# Two Helices on an HPr Protein: A Minibinder, Residue by Residue

The target is an HPr family phosphocarrier protein from Pseudodesulfovibrio sp.; HPr proteins relay phosphoryl groups in bacterial sugar uptake and its regulation. The binder is a 77-residue minibinder.

Target sequence: MTENTQTTDSEQDFSSVRIIIRGEHGLHARPAGKLAQKAQSFSSDIYLLAGENRADAKSILDVLTLAAGPGEIVEIQAKGDDADQALDALKRLFESNLEE
Starting binder sequence: SRRKKRLFYALQQFLAEFKDDPLLYEQFREDLIKKGVKSIKKELKRHKKKFKGPEFRRLYREFMRFLDEIEEELEGN

This is the structural model for those sequences.
Amino acid sequence: MTENTQTTDSEQDFSSVRIIIRGEHGLHARPAGKLAQKAQSFSSDIYLLAGENRADAKSILDVLTLAAGPGEIVEIQAKGDDADQALDALKRLFESNLEE
Amino acid sequence: SRRKKRLFYALQQFLAEFKDDPLLYEQFREDLIKKGVKSIKKELKRHKKKFKGPEFRRLYREFMRFLDEIEEELEGN
């Protein structure tokens, strides 16, 4: 297990975290816009996964059509130089109920 | 079926919230252009027959009008 370090351009390029949607109305238009705008501030590629649906986190349409509701688990994946910062920022945004 | 309900719910949220926020409106408009307005219209028409009623019909008309306006603007450039 000497090669369990990350930061490769291969199969393990994505860092990820999982969060639970807490807002009463889920990822509706206003929080979807905030999420996409925050994601756009990072250079990394960022994706959201909910069930079998996948969304580009930088696209407000993708995020909105993901339609993740309260209690659903969303996986945030990021690949790039600032991936860890991106995951941290988006995780905090989700945990703040997308108010920040 | 569940995926299709999510799509129409998302469109309902868009029309309810984006009209009053010019920044979100422009952000959404730019995203639609990038993804292809014709492709989005085709997908929306594919789902039209599954959801009938005055609320869906109003939502469908408003969103299609929005997409038509984007297409007209692109053709006018």

The site is built mainly from two target helices, one running through A29, G33 and Q37, the other through I60, L61 and L64. Loop residues H28, S59 and A67 sit beside them. The surface is mixed: an oily strip of A29, I60, L61 and L64, with charged residues such as R30, D62 and E72 around it.

The starting binder meets this surface with its first two helices. On helix 1, F18 covers A29, I60 and L64, while R6 pairs with E72. On helix 2, F28 sits against I60 and L61, D31 hydrogen-bonds to S59, and K35 pairs with D62. Structures and binding effects alike come from computation; nothing here has been measured.

## The middle of helix 1

The first candidate changes F to L at position 14 and E to H at position 43. F14, on helix 1, only grazes the target's A29 and L64, and E43, on helix 3, has no steady contact with the target. For this pair, predicted binding is higher, so both mutations carry forward into the current lead. L14 now rests firmly on L64, while H43 still touches nothing. R3 also gains a salt bridge with the target's E72 and a hydrogen bond to the backbone of A67. Leucine's smaller, flexible side chain may suit L64 better, though the pair was not separated.

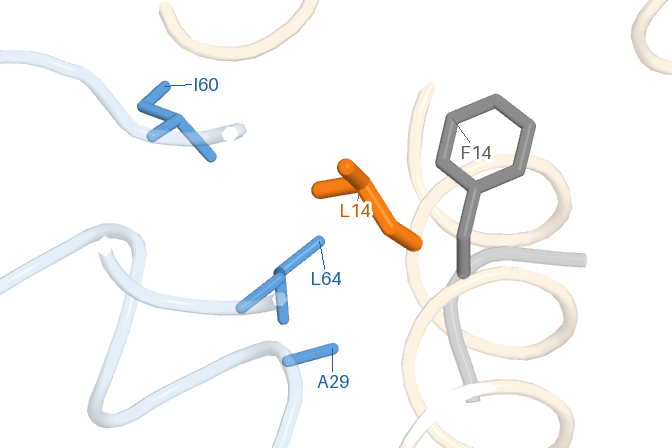
F to L at position 14, with the old side chain in gray, the new one in orange and the target's A29, I60 and L64 in blue. Each close-up shows one of several predicted models, with close polar atoms joined by dashes; the text counts only contacts that most of the models share.

The next candidate combines Q to S at position 13, L to I at position 23 and E to H at position 30. In the current lead, Q13 lies against the target's A29, L23 brushes Q37, and E30 makes no steady contact. The triple variant's predicted affinity decreases, and the lead stays. S13 keeps only light contact with H28 and A29. Elsewhere, R3 loses its salt bridge with E72, and Q27 loses its hydrogen bond to Q37. Serine's shorter side chain probably covers less of the target, but the other two mutations may contribute.

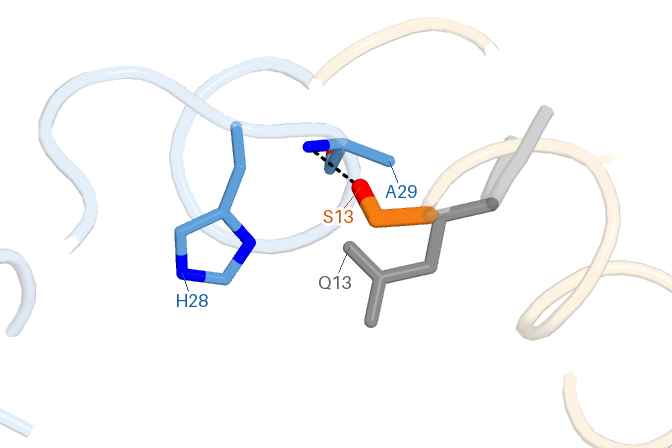
Q to S at position 13, with the target's H28 and A29.

## The basic residues at either edge

Now three contact residues change at once: R to V at position 6, F to E at position 28 and K to Q at position 35. R6 pairs with the target's E72 and hydrogen-bonds to the backbone of A67; F28 covers I60 and L61; K35 pairs with D62 and lies on L61. Together these mutations are, by prediction, a large loss for binding. The model gives no trustworthy placement for the variant, so its new contacts cannot be read. The likely trouble is lost positive charge facing E72 and D62, plus a new negative charge facing an oily patch, in unknown proportions.

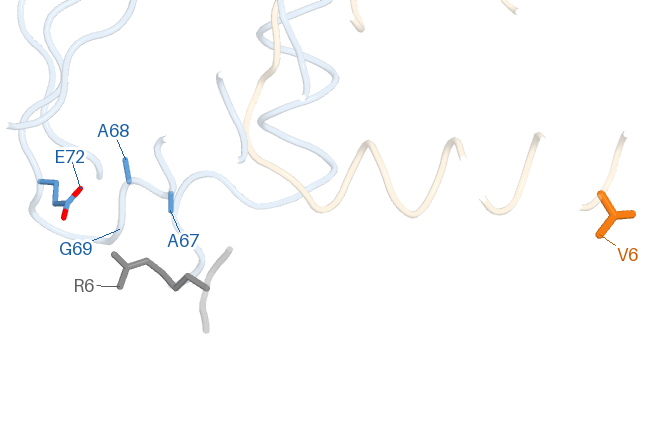
R to V at position 6, laid onto the earlier design's pose, with the target's A67, A68, G69 and E72.

Another candidate pairs L to I at position 23 with K to Y at position 35. L23 makes light contact with the target's Q37, and K35 holds its salt bridge with D62. With this variant adopted, the binder is expected to hold the target far more loosely, so the lead stays. Again the predicted arrangement is too uncertain to interpret. Tyrosine carries no positive charge to offer D62, which may matter more than the mild leucine-to-isoleucine swap.

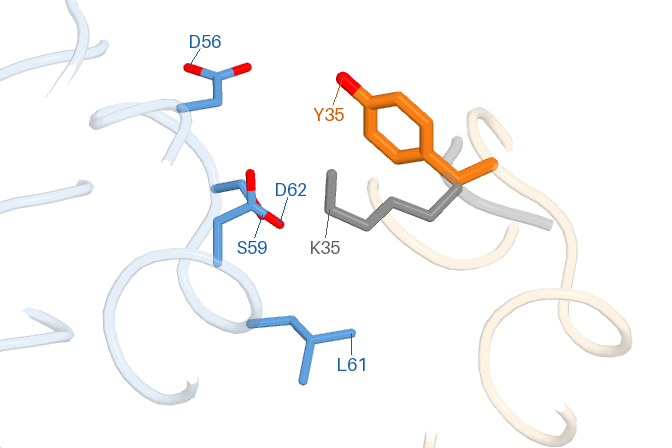
K to Y at position 35, laid onto the earlier design's pose, with the target's D56, S59, L61 and D62.

The following candidate carries R to W at position 3 and Q to L at position 13. R3 pairs with the target's E72, hydrogen-bonds to the backbone of L66 and A67, and lies on A67; Q13 covers A29. The predicted change in binding is a large decrease. No reliable pose emerges to show where W3 and L13 go. Tryptophan cannot replace arginine's charge near E72, a plausible reason, though the part played by position 13 stays hidden.

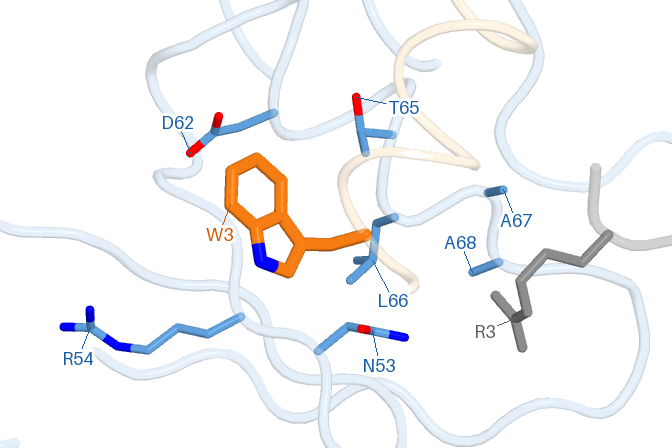
R to W at position 3, laid onto the earlier design's pose, with the target's N53, R54, D62, T65, L66, A67 and A68.

## The oily strip and its surroundings

Two helix 1 mutations come next: A to W at position 10 and L to I at position 14. A10 lightly touches the target's H28, A29 and L64, and L14 rests on L64. What the pair does, basically, is reduce predicted binding, and by a lot. W10 reaches L27, H28, A67 and A68, and I14 covers A29 and L64, yet Q13 loses A29 and Q27 loses Q37. The new contacts alone would not suggest such a drop; tryptophan's bulk may be disturbing the neighboring fit.

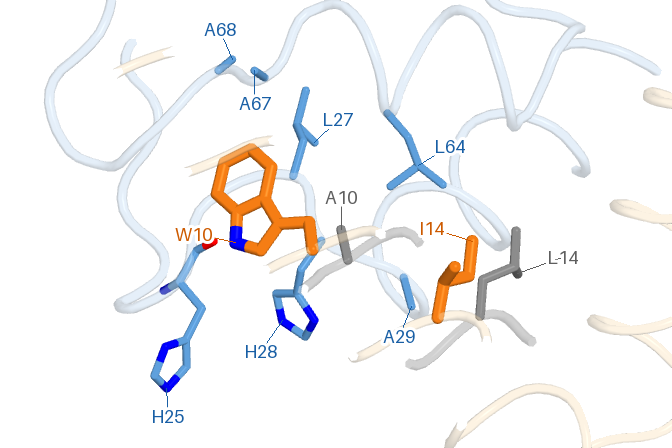
A to W at position 10 and L to I at position 14, with the target's H25, L27, H28, A29, L64, A67 and A68.

A further candidate joins R to L at position 3 with F to Y at position 28. R3 makes the same salt bridge and backbone hydrogen bonds as before, and F28 covers the target's I60 and L61. For this pair, predicted binding is far lower. The new side chains cannot be placed with confidence. Leucine removes the charge that faces E72, while tyrosine brings a polar hydroxyl to an oily patch; either could hurt.

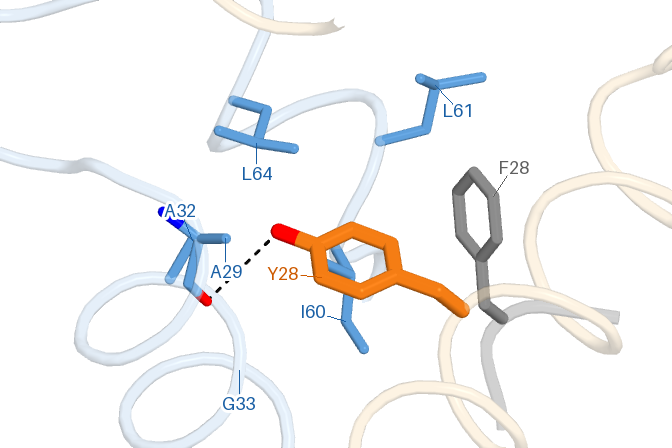
F to Y at position 28, with the target's A29, A32, G33, I60, L61 and L64.

Position 28 changes again, this time F to E, together with E to A at position 17. E17 forms a salt bridge with the target's R30, and F28 still lies on I60 and L61. The variant's predicted affinity decreases sharply. Its pose is unresolved. The pair removes a negative charge opposite R30 and puts one opposite two oily residues, so charge now seems poorly matched at both places.

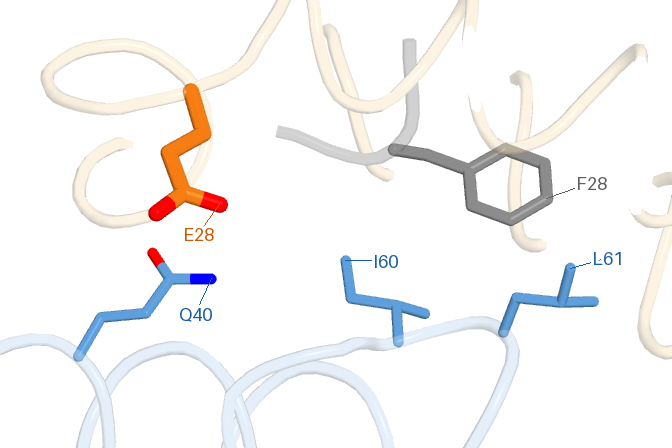
F to E at position 28, laid onto the earlier design's pose, with the target's Q40, I60 and L61.

## Charge on helix 1, polarity on helix 2

The next pair is R to K at position 6 and L to K at position 7. R6 pairs with the target's E72 and hydrogen-bonds to the backbone of A67, while L7 packs against L64. The pair is predicted to be a large loss for binding. The contacts of both lysines remain unclear. Since R6K keeps the positive charge, the charge placed at L7's oily contact is the easier suspect, but the two were not tested apart.

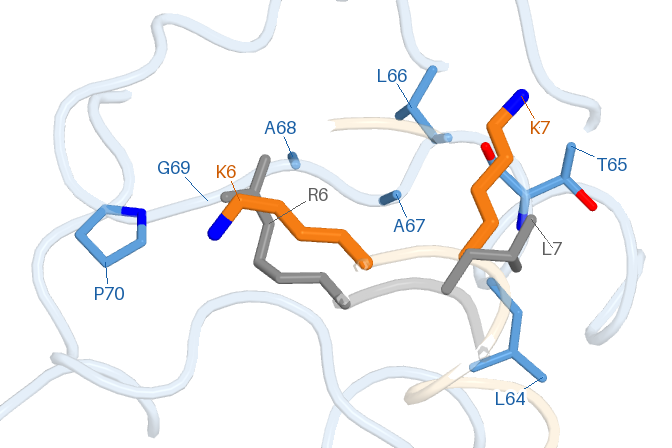
R to K at position 6 and L to K at position 7, laid onto the earlier design's pose, with the target's L64, T65, L66, A67, A68, G69 and P70.

Another candidate has E to V at position 17 and M to Y at position 64. E17 holds the salt bridge with the target's R30; M64, on helix 4, has no steady contact. Once this variant is adopted, the binder is modelled as binding much more loosely. No dependable interface is available to compare. Valine cannot pair with R30, which may explain part of the loss, although a tyrosine on helix 4 could also affect the binder itself.

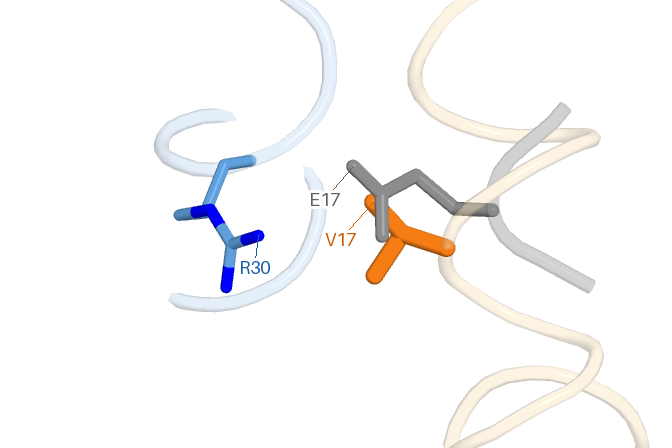
E to V at position 17, with the target's R30.

Three mutations follow: Q to D at position 13, Q to P at position 27 and F to M at position 63. Q13 lies on the target's A29, Q27 hydrogen-bonds to Q37 and Q40, and F63 makes no steady contact. The predicted binding change is a large decrease. The binder's placement is again uncertain. Proline commonly disrupts a helix, and here it also replaces a side chain that bonds to two glutamines, so it is a reasonable suspect among the three.

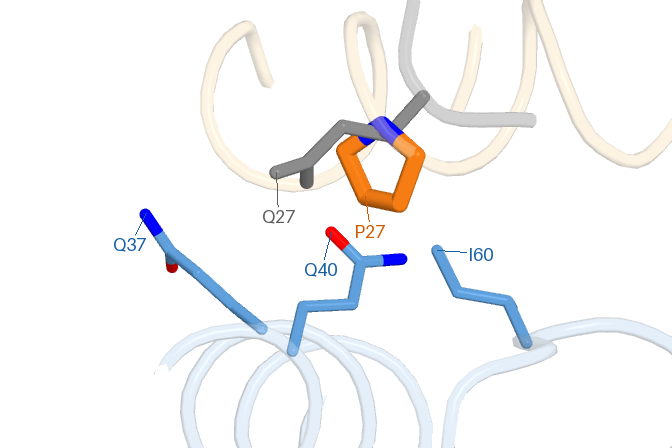
Q to P at position 27, with the target's Q37, Q40 and I60.

Position 27 returns as Q to T, alongside D to N at position 31. Q27 makes the same glutamine contacts, and D31 hydrogen-bonds to the target's S59 and to the backbone of I60 and L61. What this pair does, basically, is cut predicted binding heavily. The replacement contacts cannot be trusted. Threonine is shorter than glutamine and may not reach Q37 and Q40, while asparagine lacks aspartate's charge; the contributions cannot be divided.

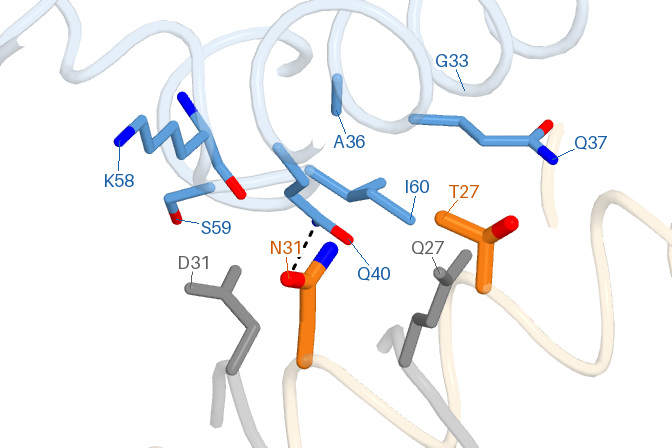
D to N at position 31 and Q to T at position 27, with the target's G33, A36, Q37, Q40, K58, S59 and I60.

## Position 24 and the lie of helix 1

Here F becomes Y at position 18, L becomes V at position 24 and H becomes K at position 47. In the current lead, F18 and H47 have no steady contact, and L24 only skims the target's G33, Q37 and I60. For the three together, predicted binding is far higher, and all three join the lead. The binder settles into a shifted pose. V24 packs on A29 and R30, while R6 gains hydrogen bonds to N53 and to the backbone of T65. R3 gives up its contacts with L66 and A67. Valine's smaller size may help the shift, but no single mutation can claim the gain.

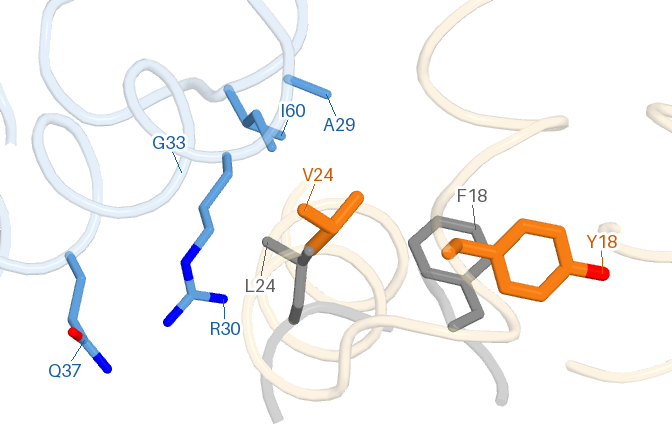
L to V at position 24 and F to Y at position 18, with the target's A29, R30, G33, Q37 and I60.

Against this new lead comes L to I at position 7, K to L at position 49 and E to A at position 71. L7 packs on the target's L61; K49 and E71 touch nothing steadily. The triple variant's predicted affinity falls steeply. The pose moves again: I7 and L49 both reach T65, and I7 also meets A67, but R6 loses its hydrogen bonds to N53 and T65, and L11 leaves L61. The added oily L49 may favor this other arrangement, though that is uncertain.

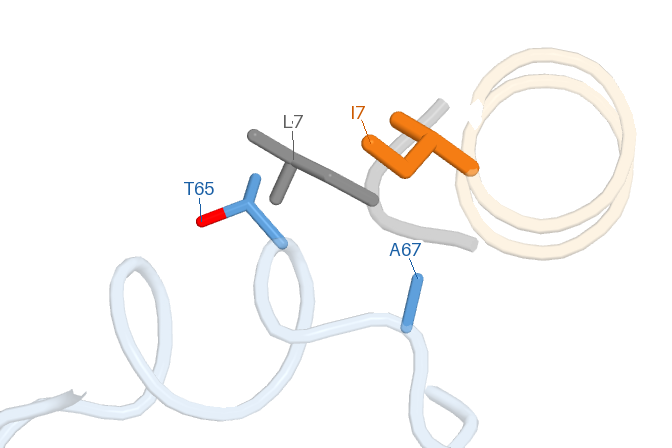
L to I at position 7, with the old binder laid onto the new pose and the target's T65 and A67 shown.

The next candidate takes R to F at position 6, Q to K at position 13 and L to Q at position 14. R6 bonds to the target's N53 and the backbone of T65; Q13 touches H28 and L64 and bonds to the backbone of A29; L14 covers I60, L61 and L64. Together they are a large predicted loss for binding. F6 and K13 end without steady contacts, and Q14 turns to A29. F28 moves onto I60, L61 and L64, evidently without making up the difference. Polar glutamine is a poor match for the oily patch L14 covered.

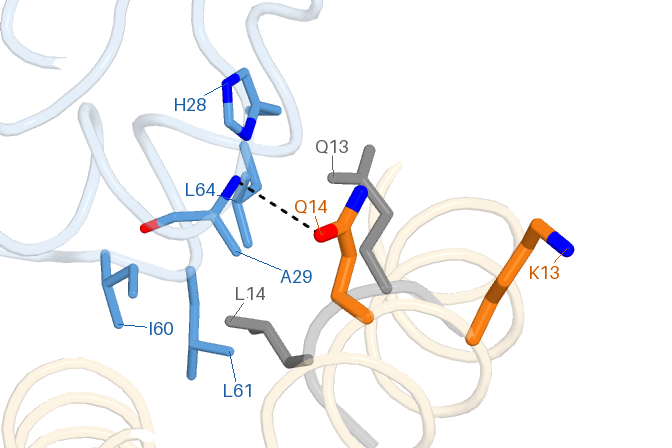
L to Q at position 14 and Q to K at position 13, with the target's H28, A29, I60, L61 and L64.

Helix 2 and the loop before it change together: D to Q at position 21, V to F at position 24 and Q to V at position 27. D21 pairs with the target's R30, V24 lies on A29 and R30, and Q27 nestles among G33, A36, Q37 and I60 while bonding to Q40. With all three adopted, the binder is expected to bind far more loosely. Its new contacts are not resolved. The set removes the charge facing R30, enlarges position 24 and takes away Q27's hydrogen-bonding group, any of which could be costly.

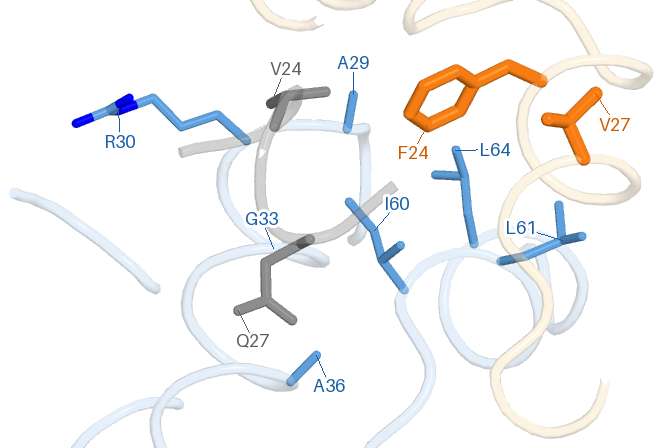
Q to V at position 27 and V to F at position 24, laid onto the earlier design's pose, with the target's A29, R30, G33, A36, I60, L61 and L64.

Another candidate has R to H at position 6, Q to K at position 13 and E to Y at position 17. R6 and Q13 make the contacts just described, and E17 now only skims the target's A29 and R30. The predicted binding change is a large decrease. H6 still lies on T65 and A67 but loses both hydrogen bonds, K13 has no steady contact, and Y17 packs on A29. Histidine is shorter than arginine and may not reach N53, so Y17's extra contact appears to be poor compensation.

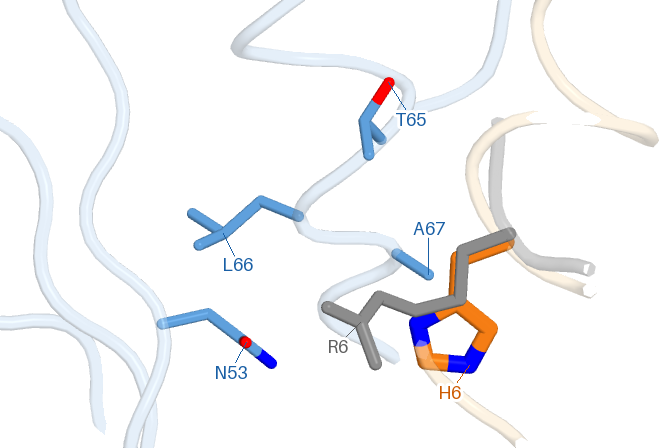
R to H at position 6, with the target's N53, T65, L66 and A67.

## The whole interface

The best design overall is therefore the lead that adopted Y18, V24 and K47, on top of L14 and H43. It is predicted to bind far better than the starting binder, with a confident modelled interface.

Final binder sequence: SRRKKRLFYALQQLLAEYKDDPLVYEQFREDLIKKGVKSIKKHLKRKKKKFKGPEFRRLYREFMRFLDEIEEELEGN

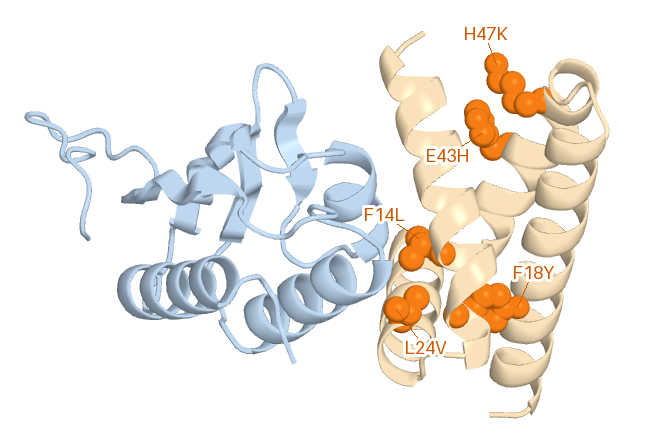
The whole final complex, with the target in pale blue, the binder in pale orange and the side chains that differ from the start as orange spheres.

What this target wants, according to the predictions, is an oily ridge with well-placed polar residues around it. On helix 1, L7, L11 and L14 cover I60, L61 and L64, with small A10 between them. Leucine is favored at 7 and 14, and tryptophan at 10 is best avoided. R6 should stay arginine: valine, lysine, phenylalanine and histidine all came in losing combinations. Q13 likewise lost as serine, leucine, aspartate or lysine, always with company.

On helix 2, V24 meets A29 and R30, and Q27 fits among G33, A36 and Q37 while bonding to Q40; proline, threonine and valine at 27 all accompanied large losses. Charges should oppose the target's: D21 toward R30, K35 toward D62. D31 serves S59 and the nearby backbone, and its one replacement, asparagine, fared badly alongside Q27T.

Doubt remains at 3, 17 and 28. Changes there accompanied losses, yet none of these residues holds a steady contact in the final pose. Because every candidate combined mutations, these are preferences to test one at a time, not settled rules.